User: The target is dihydrofolate reductase, a folate metabolism enzyme, from Phyllobacteriaceae. Where does this nanobody sit on it?

Target: MKHTVVRVMCAIGQSGQLGLDGGLPWEGNRAPIYRADVARFFELTRGHVLLAGPKTIASVPDYARTDRELVVVRSSMDPEETLSRFAGRIVFIGGGPPVWDAYARFVSHWDITRLPYDGPADRWFNPNWLLGKT

Starting nanobody: EVQLVESGGGLVQPGGSLRLSCTASGMISGLNLMGWYRQAPGNQRELAATILGGGGTNYADSVKGRFTISRDKNTVYLQMNSLKPEDTAVYYCHLVNVPRGQPQVEYWGQGTQVTVSS

In silico complex, binder last:
Amino acid sequence: MKHTVVRVMCAIGQSGQLGLDGGLPWEGNRAPIYRADVARFFELTRGHVLLAGPKTIASVPDYARTDRELVVVRSSMDPEETLSRFAGRIVFIGGGPPVWDAYARFVSHWDITRLPYDGPADRWFNPNWLLGKT
Amino acid sequence: EVQLVESGGGLVQPGGSLRLSCTASGMISGLNLMGWYRQAPGNQRELAATILGGGGTNYADSVKGRFTISRDKNTVYLQMNSLKPEDTAVYYCHLVNVPRGQPQVEYWGQGTQVTVSS
Repeated sequence: MKHTVVRVMCAIGQSGQLGLDGGLPWEGNRAPIYRADVARFFELTRGHVLLAGPKTIASVPDYARTDRELVVVRSSMDPEETLSRFAGRIVFIGGGPPVWDAYARFVSHWDITRLPYDGPADRWFNPNWLLGKT
Repeated sequence: EVQLVESGGGLVQPGGSLRLSCTASGMISGLNLMGWYRQAPGNQRELAATILGGGGTNYADSVKGRFTISRDKNTVYLQMNSLKPEDTAVYYCHLVNVPRGQPQVEYWGQGTQVTVSS
């Protein structure tokens, strides 16, 4: 029986910052390190499934929309049933935080990049996601 | 191999304070999460507090406002104020190492007893 492989790739600031005002805390910052993180994300997820909330999927750049499967999830969807659709595939959970709350217990690998951002945030990485709990 | 050594437990009166510490020894690289779980007799082990390297924290509702987790490199501290008899438990240090793109590894300490009694 084939299984769905579930992974997360995300980036956090120095204090665990994950979001600000509905976007990334470093949104609009053109420094090479932040741009490199975005490039790494789309290179490593190429050919796979990207499963995320509506806002996150809408933000996927045009160049990355034809070489991976984009799946919008909503709070009404059952995570286990949703993941069962992708047997034999690698599914990357692209967030935001409510999606990670719902899917963390299925994640086998966390690929977390610590960026040099030390500014404000209104969402933080939840350590319980690493324990499979929300 | 990582080993976790807890200290700071003991007997204290209700309303009192204790400070637990836990030092991780051995090879630890990359992102890691440290924290404290507690287990009272007859109960399941439950989370009290966690702290991510670099500062992100999380607390159980039952200890919010009374317990403060903090960290200095490989040593984690739990400051416990306004202690109640319900806080009586064995407190276990916990470490989760999260290598980039690889499975995480968990480690547990042997536990330190906290007893809150008059």

Model: The modelled site includes the target's strand from His109 to Arg114, the loop at Gln14 and Ser15, and the stretch from Phe125 to Leu131. The structures are computed, so every binding effect is a prediction, not a measurement. Numbering is sequential along each chain.

User: Binder Gln104, in CDR3, hydrogen-bonds to the backbone of target Leu130. Would Q104T be considered an affinity-maturing substitution?

Model: No, it erodes predicted affinity. No reliable pose emerges; threonine may be too short to reach that backbone.

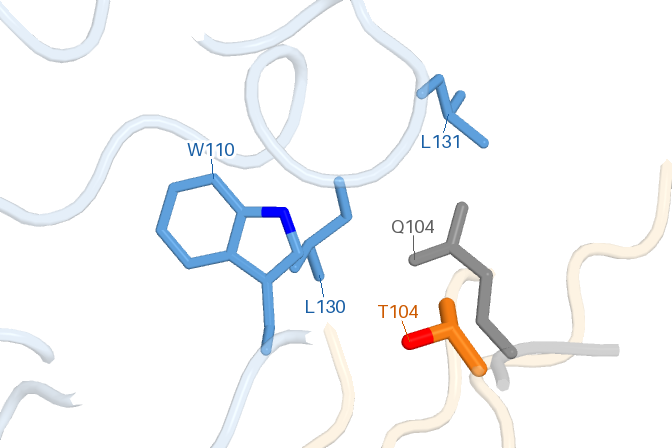
Q104T, with the old side chain gray, the new one orange, and target Trp110, Leu130 and Leu131 blue. Throughout, dashed lines are the polar contacts of just the one model drawn; the description keeps to bonds found in a majority of the models.

User: Does Q104K, at the same backbone contact, make this a weaker binder?

Model: No, a stronger one in the predictions, and it becomes the running best. Lysine keeps the bond to target Leu130, and its charged tip may be a better donor.

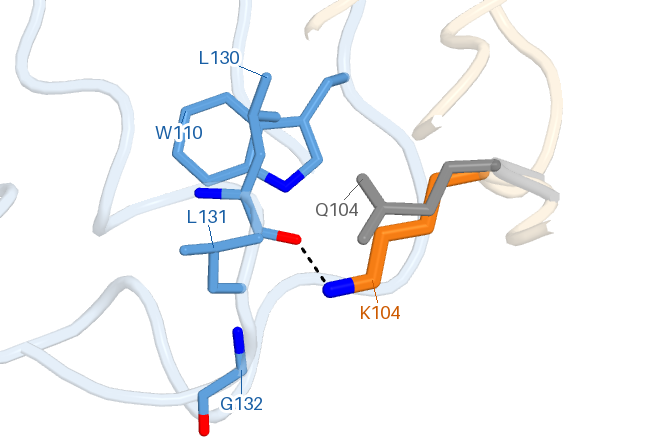
Q104K beside target Trp110, Leu130 and Leu131.

User: Binder Gly55, in CDR2, has no steady contact. Would dropping G55R from the panel mean missing a better binder?

Model: No, this design is predicted to bind about the same, so the running best stands. Arginine rests against target Ser15, apparently adding little.

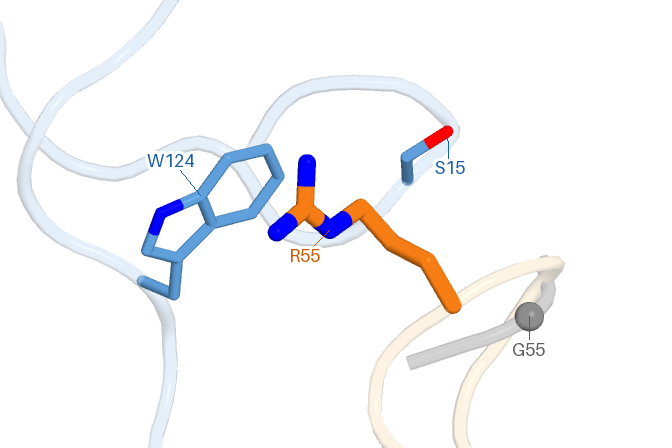
G55R beside target Ser15 and Trp124.

User: Binder Lys104 bonds to the target's Leu130 backbone. Would K104I mature affinity?

Model: No, predicted affinity falls sharply. The pose is uncertain, but isoleucine's side chain cannot donate that hydrogen bond, a likely cause.

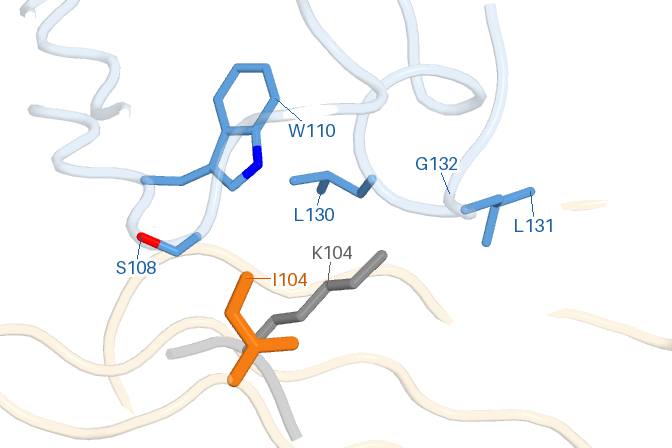
K104I laid onto the earlier design's pose, near target Trp110 and Leu130.

User: Binder Gly54 grazes target Gln14, Ser15 and Arg114. Binder Gly101 brushes target Arg7 and His109 through Asp111, while binder Pro103 lies against that histidine. Does G54H/G101Y/P103T weaken binding?

Model: Yes, predicted binding is far weaker, with no dependable pose. Bulk replacing the glycines may crowd the interface, or losing proline may loosen CDR3; the effects cannot be separated.

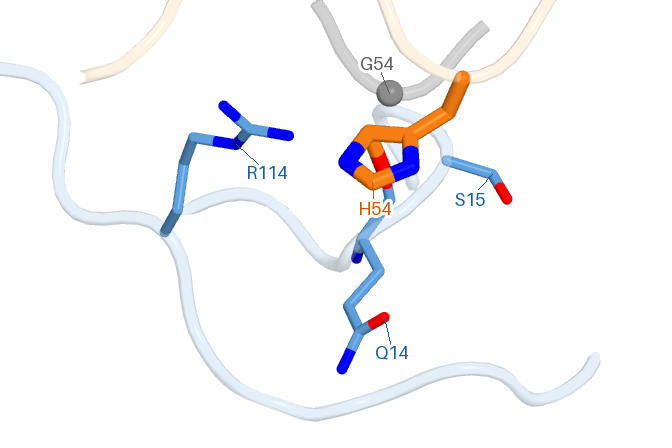
G54H beside target Gln14, Ser15 and Arg114.

User: Binder Arg100 salt-bridges target Asp111, hydrogen-bonds to target Thr113 and lies against the target's like-charged Arg40. G54Y/R100K/K104M replaces it, the lightly touching Gly54 and the backbone-bonding Lys104. Would skipping this design mean missing a better binder?

Model: No, drop it; predicted binding declines steeply, and its placement is unclear. Methionine cannot supply lysine's hydrogen bond, though any of the three could be responsible.

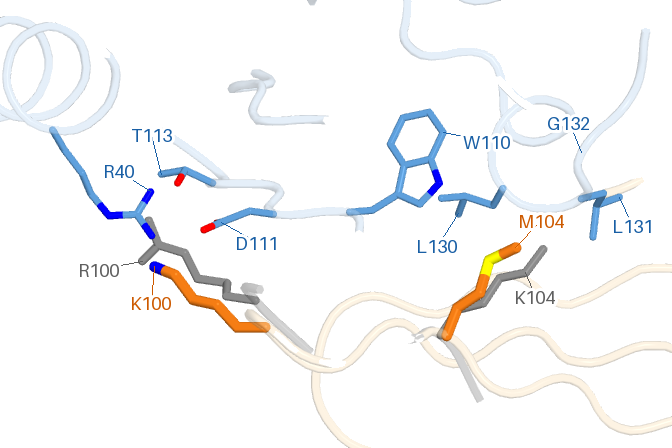
R100K/K104M with target Arg40, Asp111, Thr113 and Leu130.

User: Would K104L, replacing the lysine bonded to target Leu130, count as affinity-maturing?

Model: No, it greatly erodes computed affinity and leaves the pose unresolved. As with isoleucine, a hydrophobic side chain seems a poor replacement for a long donor.

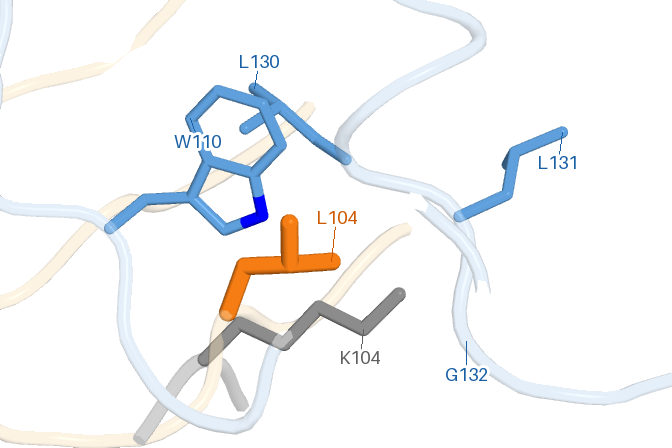
K104L beside target Trp110, Leu130 and Leu131.

User: Binder Gly56, in CDR2, makes no lasting contact. Does G56N make the nanobody a weaker binder?

Model: No, it is predicted to be stronger, and joins Q104K in the running best. Asparagine hydrogen-bonds to the backbone of target Phe125 and meets target Pro127, probably putting unused surface to work.

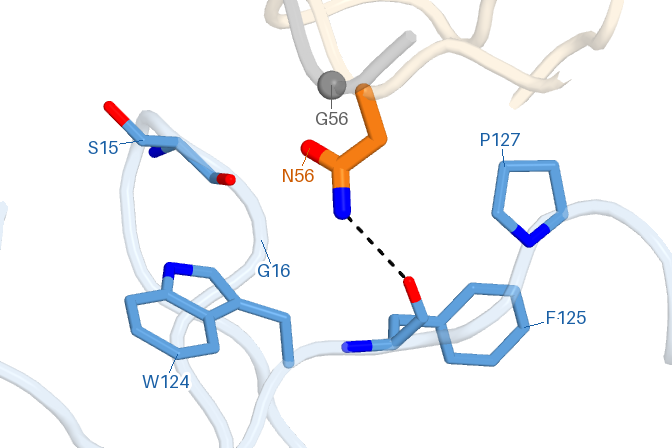
G56N beside target Phe125 and Pro127.

User: I'm tempted to drop R100E, which replaces the CDR3 arginine touching target Arg40, Asp111 and Thr113. Would I miss a better binder?

Model: No, drop it; modelled binding declines severely. No convincing pose forms. Glutamate might suit target Arg40, but it probably repels target Asp111.

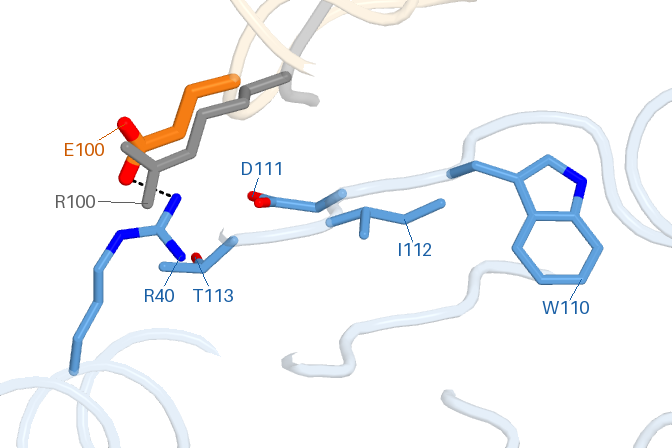
R100E beside target Arg40, Asp111 and Thr113.

User: Would R100S, at those same contacts, mature affinity?

Model: No, expected affinity drops a long way. Serine hydrogen-bonds to target Asp111, but the salt bridge and the bond to target Thr113 are gone, suggesting that charge and reach matter.

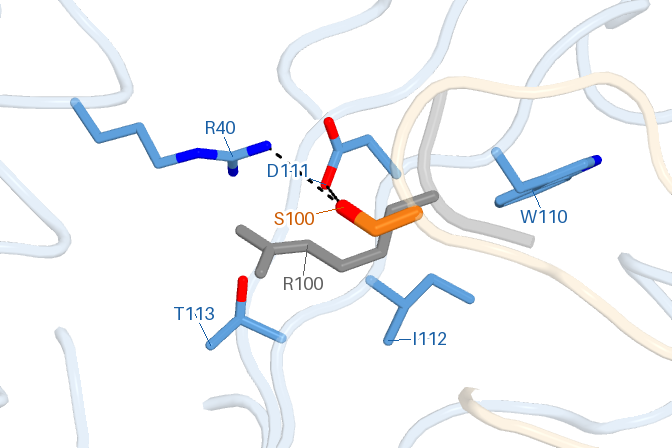
R100S beside target Arg40, Asp111 and Thr113.

User: Does R100H, replacing that same arginine, weaken binding?

Model: Yes, it is predicted to be much weaker. Histidine hydrogen-bonds to target Arg40 and Asp111, which apparently cannot replace arginine's salt bridge and its bond to target Thr113. Binder Leu31 also loses contact with target Ile12.

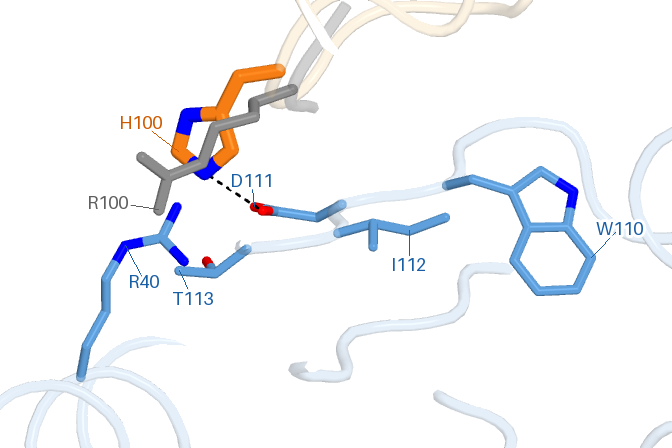
R100H beside target Arg40, Asp111 and Thr113.

User: Binder Gln102, in CDR3, only skims target His109 and Trp110. Would leaving out Q102M cost me a better binder?

Model: No, predicted binding is about the same, so glutamine stays. Methionine touches those residues just as lightly, so its chemistry probably matters little.

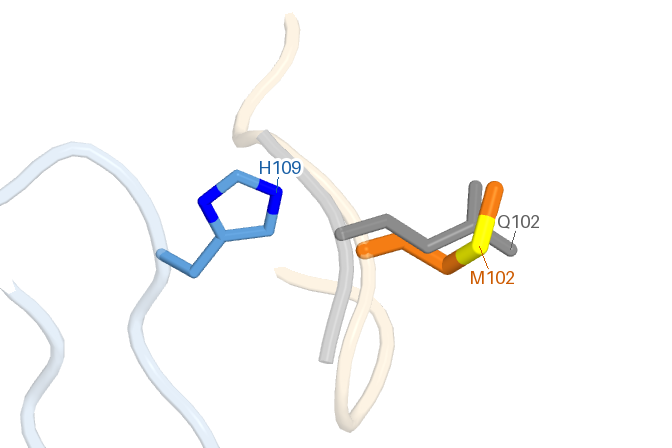
Q102M beside target His109.

User: Binder Gly53, in CDR2, hydrogen-bonds through its backbone to target Arg114. Would G53N be affinity-maturing?

Model: No, it erodes predicted affinity. The bond survives, and binder Leu31 and Leu52 gain contacts with target Phe125 and Pro127, respectively. However, binder Asn58 loses its bond to target Asn126 and its packing against target Asn128, so replacing the flexible glycine may shift the loop.

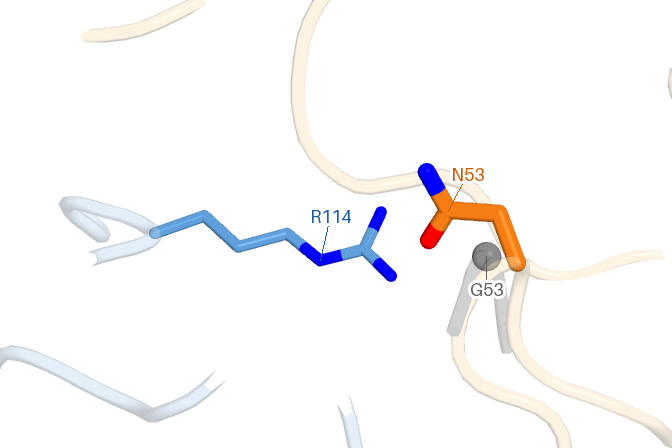
G53N beside target Arg114.

User: In the running best, Gly55 has no steady partner, Asn56 engages target Phe125 and Pro127, and Asn58 hydrogen-bonds to target Asn126 and Asn128. Does G55R/N56I/N58Y make a weaker binder?

Model: No, a far stronger one by prediction, and it becomes the running best. Binder Arg55 touches target Gln14, hydrogen-bonds to target Ser15 and salt-bridges target Asp118, despite the target's positive Arg114 nearby. Binder Ile56 nestles against target Ser15, Gly16 and Pro127, while binder Tyr58 covers target Asn126 through Asn128.

Elsewhere, binder Thr50 gains target Leu131, and binder Leu52 gains target Pro127 and Leu130, although binder Leu31 and Val98 lose target Ile12 and Trp110, respectively. Broader packing and the salt bridge plausibly outweigh the lost hydrogen bonds, but this design alone cannot apportion the credit.

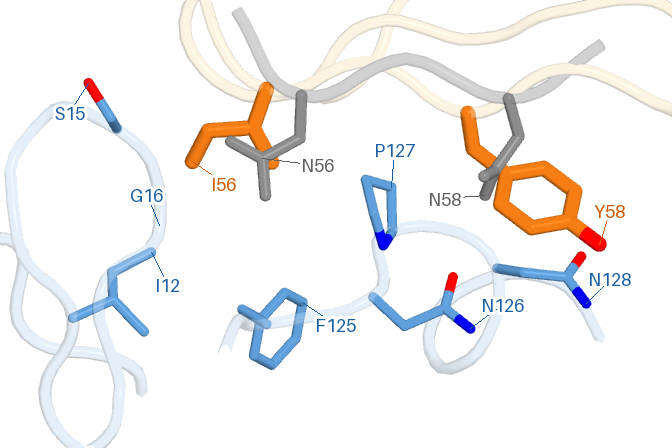
N56I/N58Y with target Ser15, Gly16, Asn126, Pro127 and Asn128.

User: Binder Leu33, in CDR1, sits against target Pro127, Leu130 and Leu131. In CDR3, Val96 grazes target Leu131 and Val98 meets target Leu130. Would dropping L33R/V96L/V98S mean missing a better binder?

Model: No, drop it; predicted binding falls heavily, with no trustworthy pose. Charged and polar groups probably suit this hydrophobic patch poorly, though no substitution is isolated.

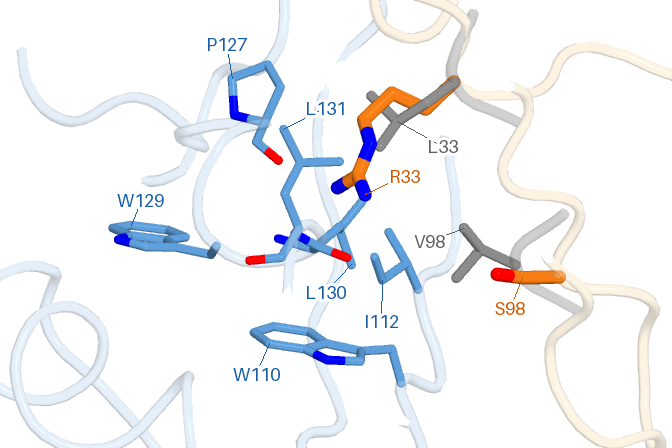
L33R/V98S laid onto the earlier design's pose, near target Pro127, Leu130 and Leu131.

User: Binder Leu31 touches target Ile112, binder Leu33 covers that patch, and binder Arg55 engages target Gln14, Ser15 and Asp118. Would L31F/L33Q/R55P mature affinity?

Model: No, computed affinity declines. Phenylalanine still meets target Ile112. Glutamine bonds to the target's Pro127 backbone but loses target Leu131, and proline touches only target Ser15. CDR3 gains contacts, yet binder Leu52 loses packing and binder Gly53 loses its bond to target Arg114. A disturbed CDR2 may contribute, but the causes are entangled.

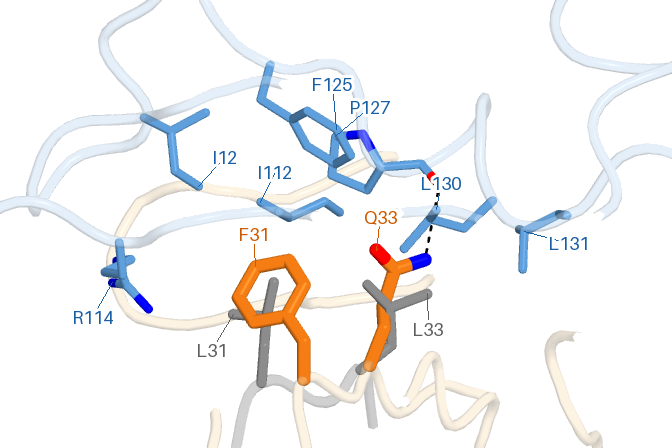
L31F/L33Q with target Ile112, Pro127, Leu130 and Leu131.

User: Does R55G alone, removing the side chain that engages target Gln14, Ser15 and Asp118, weaken binding?

Model: Yes, predicted binding is weaker. Glycine holds no steady contact, and binder Leu52 loses target Leu130. Arginine therefore appears useful here despite being neutral earlier, perhaps because binder Ile56 and Tyr58 help position it for the salt bridge.

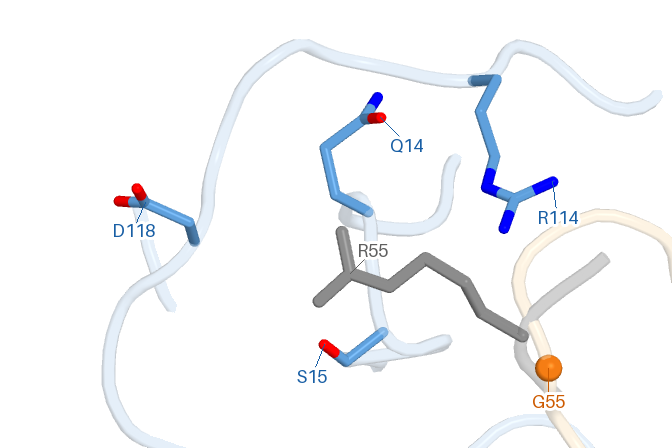
R55G beside target Gln14, Ser15, Arg114 and Asp118.

User: Which design is best overall?

Model: The one carrying G55R/G56I/N58Y/Q104K relative to the start. It has a confidently modelled interface and is predicted to bind far better.

Final nanobody: EVQLVESGGGLVQPGGSLRLSCTASGMISGLNLMGWYRQAPGNQRELAATILGGRITYYADSVKGRFTISRDKNTVYLQMNSLKPEDTAVYYCHLVNVPRGQPKVEYWGQGTQVTVSS

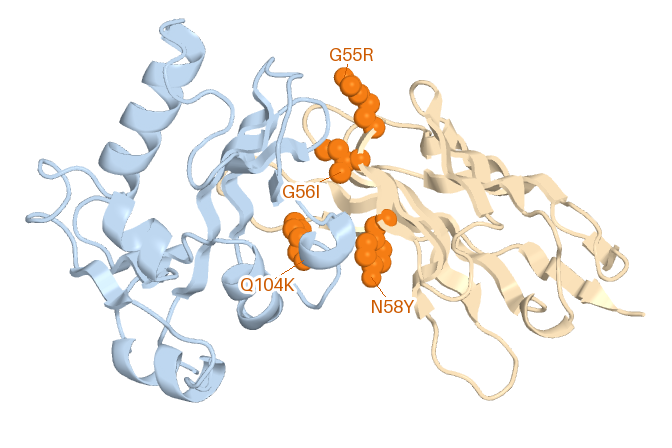
The final complex, with the target pale blue, the binder pale orange and side chains that differ from the start as orange spheres.

User: What does this target want from a binder?

Model: The predictions favor hydrophobic packing around target Phe125, Pro127, Leu130 and Leu131, supplied by binder Leu33, Leu47, Thr50, Leu52 and Val98, with binder Leu31 against target Ile112. In CDR2, they favor aliphatic Ile56 and aromatic Tyr58 around target Pro127, together with Arg55 reaching target Asp118.

In CDR3, they favor two long, positive side chains: Arg100 for target Asp111 and Thr113, and Lys104 for the target's Leu130 backbone, where it also lies against target Trp110.

They disfavor short or hydrophobic residues at binder position 104, glutamate, serine or histidine at 100, and asparagine in place of Gly53. Bulk at binder Gly54 or Gly101 and polar replacements for binder Leu33 or Val98 also look risky, though that evidence comes only from combined substitutions.